# Side-chain requirements of a minibinder against peptide deformylase

## The starting interface

The target is peptide deformylase from Neisseria meningitidis, an enzyme that removes the formyl group from newly made proteins.

Target sequence: MALLNILQYPDERLHTVAKPVEQVDERIRKLIADMFETMYESRGIGLAATQVDVHERVVVMDLTEDRSEPRVFINPVIVEKDGETTYEEGCLSVPGIYDTVTRAERVKVEALNEKGEKFTLEADGLLAICVQHELDHLMGIVFVERLSQLKQGRIKTKLKKRQKHTI

Starting design: SEEEEREAEVAQKVFHQLRYLGFELPPRVREELRREIFEIARRQMRAGGSEEDVFREARRVARRVAKAARAAEEARRRQ

In silico complex, binder last:
Amino acid sequence: MALLNILQYPDERLHTVAKPVEQVDERIRKLIADMFETMYESRGIGLAATQVDVHERVVVMDLTEDRSEPRVFINPVIVEKDGETTYEEGCLSVPGIYDTVTRAERVKVEALNEKGEKFTLEADGLLAICVQHELDHLMGIVFVERLSQLKQGRIKTKLKKRQKHTI
Amino acid sequence: SEEEEREAEVAQKVFHQLRYLGFELPPRVREELRREIFEIARRQMRAGGSEEDVFREARRVARRVAKAARAAEEARRRQ
Repeated sequence: MALLNILQYPDERLHTVAKPVEQVDERIRKLIADMFETMYESRGIGLAATQVDVHERVVVMDLTEDRSEPRVFINPVIVEKDGETTYEEGCLSVPGIYDTVTRAERVKVEALNEKGEKFTLEADGLLAICVQHELDHLMGIVFVERLSQLKQGRIKTKLKKRQKHTI
Repeated sequence: SEEEEREAEVAQKVFHQLRYLGFELPPRVREELRREIFEIARRQMRAGGSEEDVFREARRVARRVAKAARAAEEARRRQ
């Protein structure tokens, strides 16, 4: 297993729409393993392949403290949404930026697991928020882009200051 | 001050890293946890501690808070 490089907003590769996985094979399973290691090392609870410069529809998650409930979503599709909730989100690709995003409260997701088997998940709570967040990545959407134009402007200013101090 | 800004940044990062525990908390309890994590960051960093020291102490506090919140919720359901 290897640590992958996490792309940093506003890198244009974060806006690439991911393609479906054609076959769930050893290449895909190795990617999944590397994504889990990368996610865990960064203390994240979700990671989309887009964030590591792989433009295929793969998402990994684990919402547990003890890493005991790893979840894999290959070619995921939200087929039902219900309700509305708000939550202060962050992203491994946008470190230091946290802000409130509106999401569906409940979602129904169809996907493949790491064996290529279809499954359906009905999610609420943090799991529903995380699924929607990660699936946005597969469509080239980063959570800051769901914020108001005023907030996006403030984020751009903050990121410009960070870039100047780094260079 | 710059010192307080750094402490706040670490606290916010650590609070976010512990969201799997904090999400389940009632909003008022979650905000109290946020304040506690800020105080942990302040104390640890002024004593020369690292971000990792802040995280480990914050995790212990968050675990206790989450456990207490679950127990209180279960008790209310039995009534």

The design is a 79-residue helical minibinder. On its first helix, Q12 and H16 rest against target Y98, with H16 also reaching target G90. Q17, R19 and Y20 meet target loop residues R43, I45 and E65, respectively, while F23 sits against target Y87, G125, L126 and I129. On the second helix, R34 forms a salt bridge with target E88. The third helix holds target R43 through E52 and F55, and target E65 through R63.

All structures and changes in binding described here come from calculation, not experiment. Each mutant is compared with the parent sequence, the best design at that point. Residues belong to the binder unless assigned to the target.

## Contacts with target R43 and its surroundings

E52D, on the third helix, is predicted to boost binding. Both acids form a salt bridge with target R43, so the contact itself does not explain the gain, although the shorter aspartate may hold the charge with less flexibility. This mutant becomes the parent sequence.

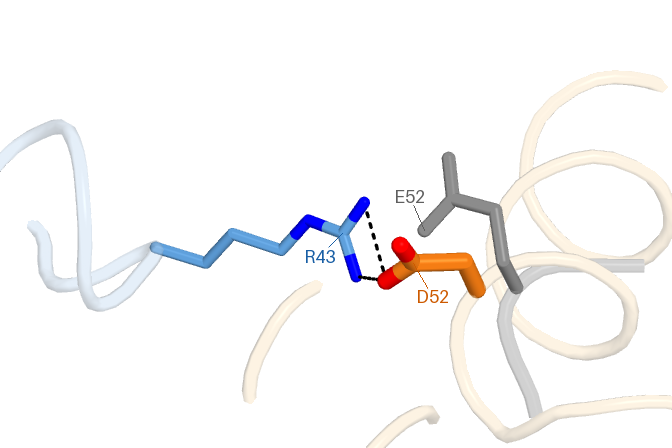
E52D beside target R43, with the old side chain in gray, the new one in orange and the target in blue. Dashes in these pictures mark polar contacts in a single prediction; only those that persist from model to model count as bonds in the text.

The mutant combining H16F, Q17E and F55L is strongly disfavored by the calculation. In the parent sequence, H16 lies against target E89, G90 and Y98, while Q17 and F55 both touch target R43. The mutant cannot be placed reliably, so its contacts are unknown. Losing histidine's polar groups or the aromatic face at position 55 could each contribute.

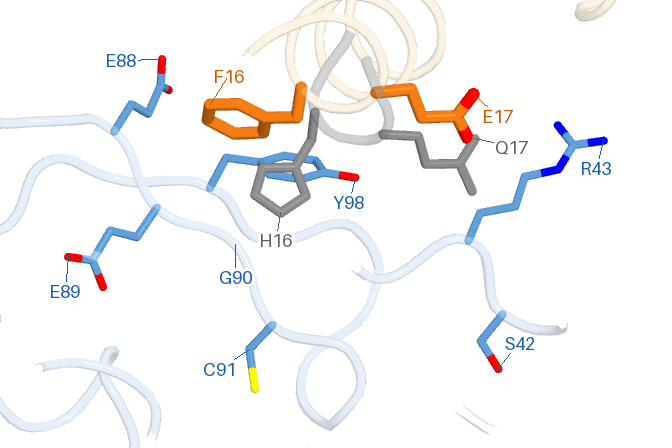
H16F and Q17E near target R43, E89, G90 and Y98.

Together, F15Y, F55L and R59K are expected to give a much weaker binder, again without a dependable binding mode. F15 has no persistent target contact and R59 only grazes target E65. Suspicion therefore falls on losing the F55 ring against target R43, though that mutation is not isolated.

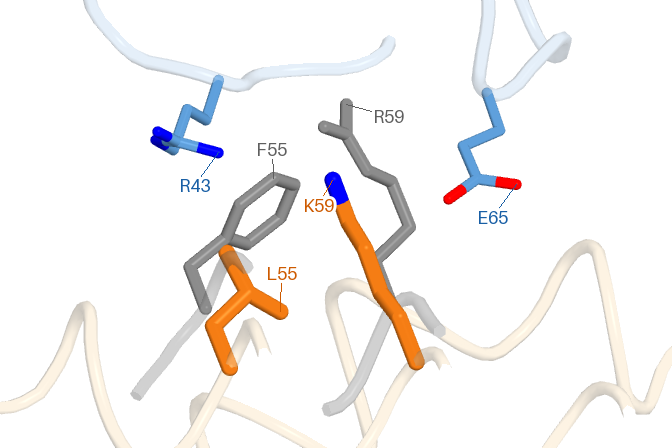
F55L and R59K with target R43 and E65.

## The margins near target E88 and E65

G22T, R34K and R59L are jointly favored by the calculation. Position 22 stays clear of the target, K34 preserves the salt bridge to target E88, and L59 brushes target E65 as arginine did. These contacts leave the improvement unexplained. All three mutations enter the parent sequence.

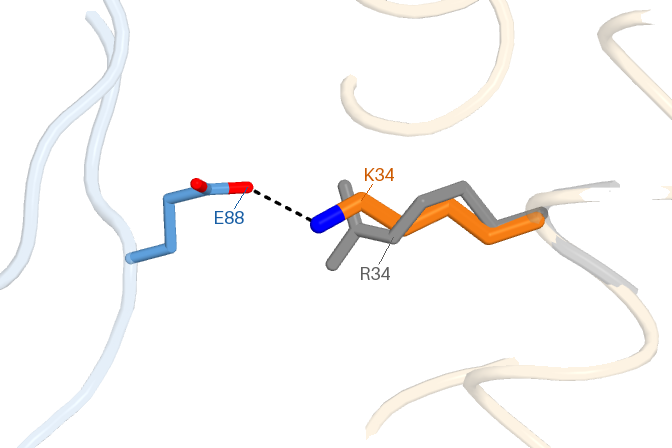
R34K next to target E88.

## The first helix against target I45, Y87 and L126

Combining K13G, R19H and F23E is predicted to diminish binding sharply, and no reliable complex emerges. K13 only skims target Y98, but R19 rests on target I45 and F23 covers the patch formed by target Y87, G125, L126 and I129. A carboxylate is a poor match for that largely nonpolar surface, and glycine may also loosen the helix.

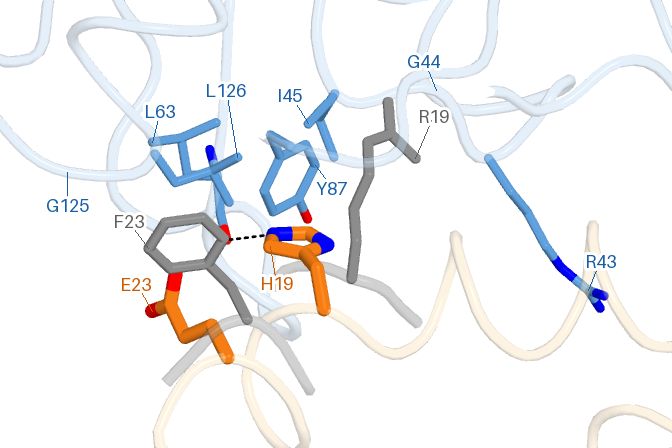
R19H and F23E among target I45, Y87, G125 and L126.

A mutant carrying Q12H, Y20D and F23Y is expected to be a far weaker binder. H12 retains target Y98 and adds a hydrogen bond to target E88, and Y23 keeps the partners of F23. R19 gains target Y87 and L126, while H16 trades target G90 for E88. D20 extends the tyrosine's contact to target L63 and T64 and hydrogen-bonds to the backbone of target E65, but it also brings negative charge close to that glutamate. This repulsion may outweigh the added contacts.

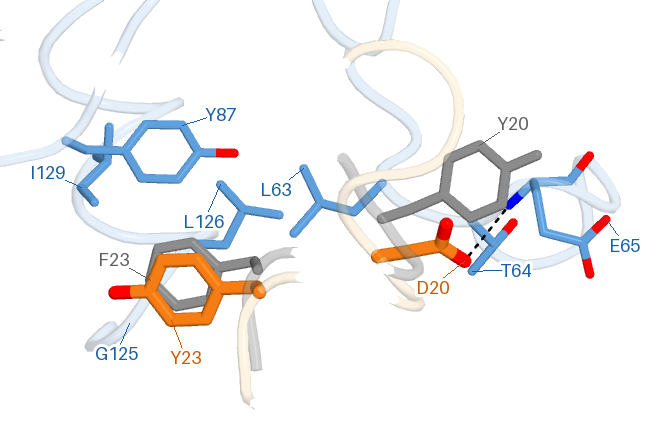
F23Y and Y20D with target L63, T64, E65, Y87, L126 and I129.

## Charge and packing along the target loops

The calculation strongly disfavors Q17S with D52K and F55Y. Y55 still lies against target R43, but the short S17 no longer reaches it and K52 loses the salt bridge. Neighboring E51 pairs with the arginine instead, which apparently does not compensate for the losses.

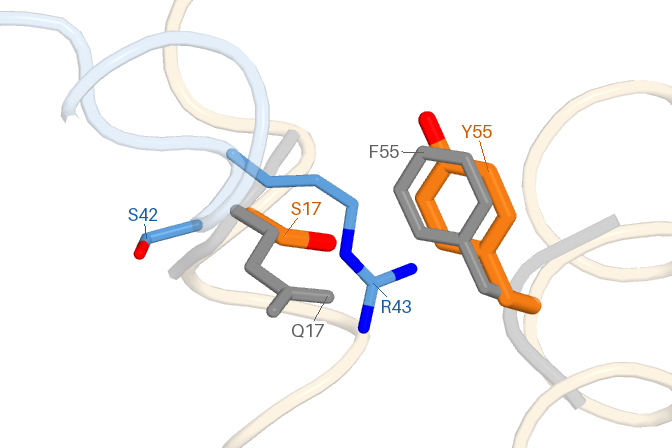
Q17S and F55Y beside target S42 and R43.

Q17R, D52A and F55L together are predicted to diminish binding greatly, leaving no trustworthy placement on the target. All three original side chains contact target R43. The mutations remove its acidic partner and aromatic neighbor and introduce a positive charge, each a plausible liability.

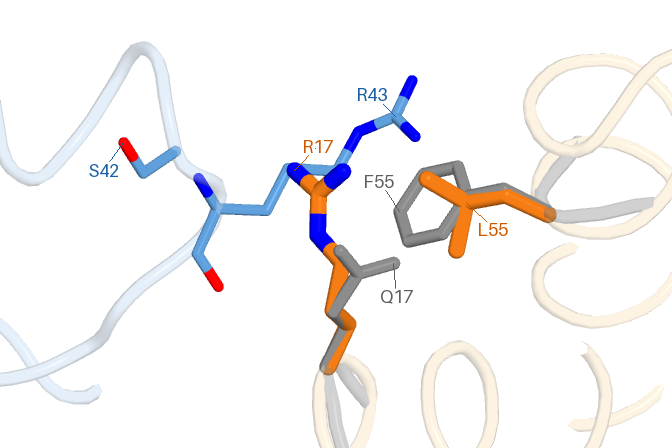
Q17R and F55L near target S42 and R43, with the mutant overlaid on the parent's pose.

With R19V, Y20I and F55R, the design is expected to be a much weaker binder. V19 keeps target I45 and adds Y87 and L126, while I20 moves from target E65 to I45, L63 and T64. L21 picks up target E65, and H16 exchanges target E89 and G90 for a hydrogen bond to E88. R55 still touches target R43 but sets like charges together, and the D52 salt bridge disappears. That disruption probably costs more than the new hydrophobic packing returns.

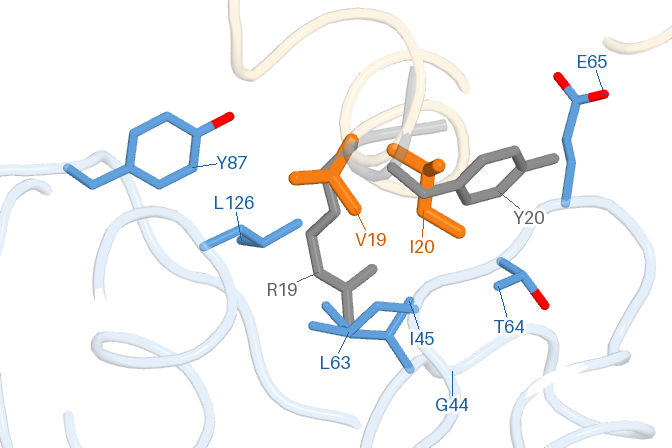
Y20I and R19V with target I45, L63, T64, E65, Y87 and L126.

The combination of Y20M, E24P and R60E is predicted to boost binding. Whereas Y20 touches only target E65, M20 spans target L63, T64 and E65, and L21 now meets E65 too. A flexible, uncharged side chain plausibly suits this loop. Positions 24 and 60 have no lasting target contact before or after, but indirect effects cannot be excluded. All three mutations are carried forward.

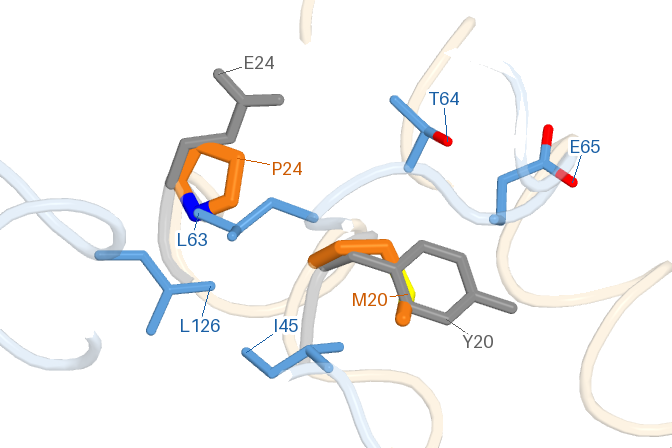
Y20M and E24P, shown with target I45, L63, T64 and E65.

## The target Y87 patch and its neighbors

F23Y alone leaves predicted binding essentially unchanged, and the parent sequence keeps F23. Either ring contacts target Y87, G125, L126 and I129, so the hydroxyl appears to be tolerated without benefit. This suggests that Q12H or Y20D accounts for the loss in the earlier mutant containing F23Y.

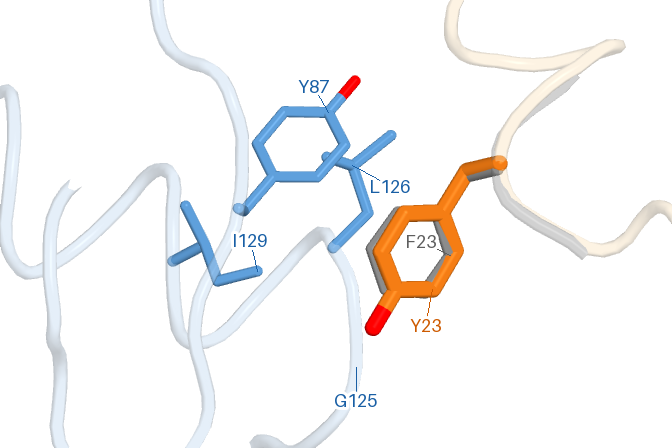
F23Y against target Y87, G125, L126 and I129.

The mutant with R19Q, F55T and L59F is disfavored by the calculation. Q19 keeps target I45 and gains a hydrogen bond to target Y87, and F59 sits more fully against target E65 than leucine does. However, the small T55 scarcely reaches target R43, M20 loses target L63 and T64, and L21 loses target E65. Poorer packing on both loops may explain the decline.

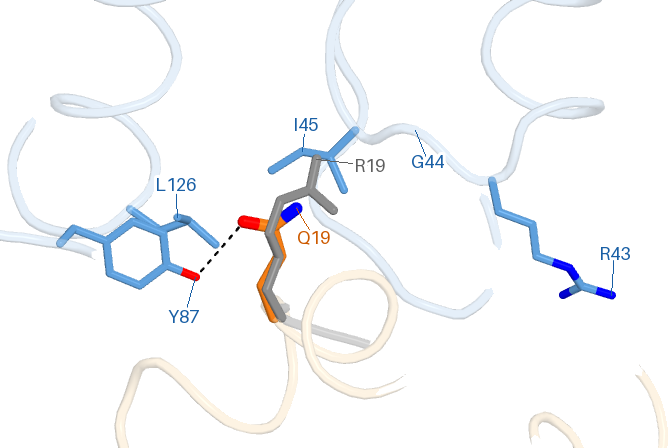
R19Q near target R43, I45, Y87 and L126.

F23H, D52S and F55Y yield what is expected to be a far weaker binder. The smaller, more polar H23 retains target Y87, G125 and L126 but misses I129. Y55 preserves the packing on target R43, whereas neutral S52 only grazes it and cannot form a salt bridge. The losses at positions 23 and 52 are both plausible causes.

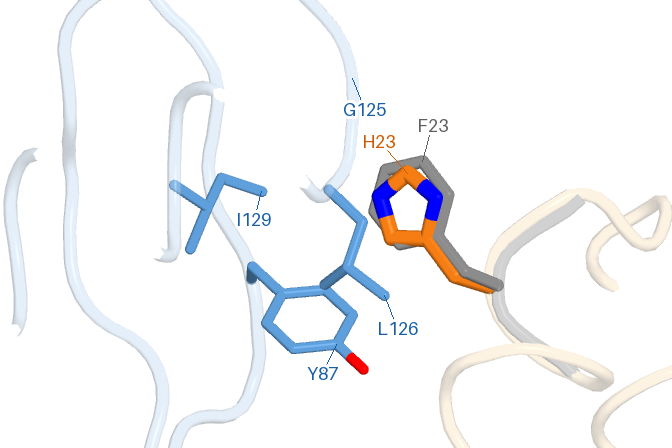
F23H with target Y87, G125, L126 and I129.

## The first helix beside target L63 to E65

The single mutation L21G is strongly disfavored by the calculation and gives no dependable complex. L21 touches only target E65, so the size of the effect suggests an additional structural role. Glycine removes the hydrophobic side chain and makes the helix more flexible, which could unsettle the whole binding face.

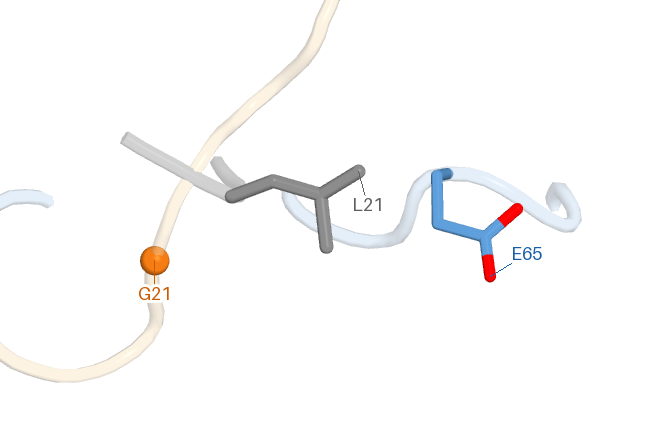
L21G near target E65, with the mutant overlaid on the parent's pose.

Introducing E9D, Q17W and M20F is predicted to diminish binding substantially. D9 makes a new but marginal contact with target K158, and W17 stays against target R43. F20, like the original tyrosine, reaches target E65 but not L63 or T64. L21 also loses target E65, and H16 loses target E89. A rigid ring may fit position 20 less well than methionine, though the bulky tryptophan could contribute.

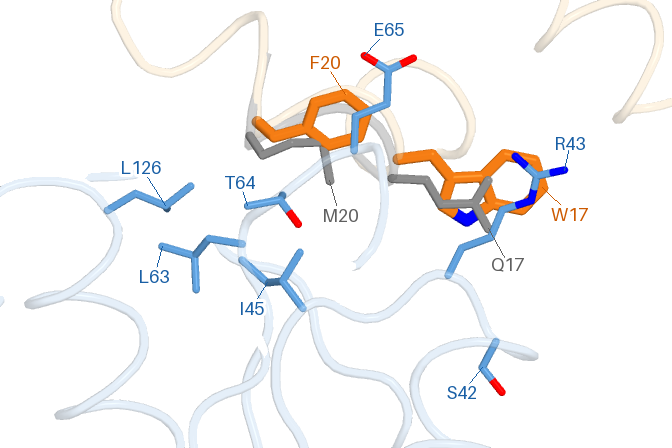
M20F and Q17W with target R43, L63, T64 and E65.

## The preferred interface

The best design carries Y20M, G22T, E24P, R34K, E52D, R59L and R60E, and is expected to be a much stronger binder than the starting design. Its interface is modeled with confidence, although the salt bridge from K34 to target E88 is no longer among its contacts.

Final design: SEEEEREAEVAQKVFHQLRMLTFPLPPRVREELKREIFEIARRQMRAGGSEDDVFREALEVARRVAKAARAAEEARRRQ

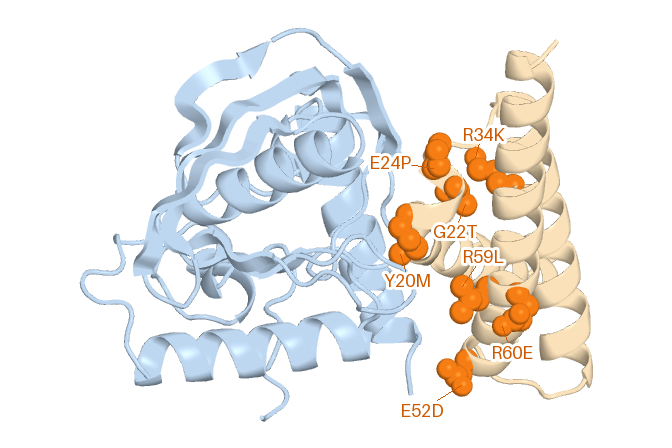
The final complex, with the target in pale blue, the binder in pale orange and side chains that differ from the start as orange spheres.

Around target R43, the predictions favor an acid at position 52, with aspartate preferred to glutamate, flanked by Q17 and F55. Every mutant that replaces F55 is disfavored, although each carries other mutations. The patch at target Y87, G125, L126 and I129 suits a large aromatic ring at position 23, either phenylalanine or tyrosine. The loop from target L63 to E65 is best matched by flexible M20, supported by L21 and a salt bridge from R63. Q12 and H16 against target Y98, and R19 against target I45, complete the interface.

The predictions argue against glycine at position 21 and, less directly, against positive charge beside target R43, an acid at position 20 beside target E65, and charged or smaller polar side chains at position 23. Extra hydrogen bonds or packing elsewhere do not appear to offset such changes.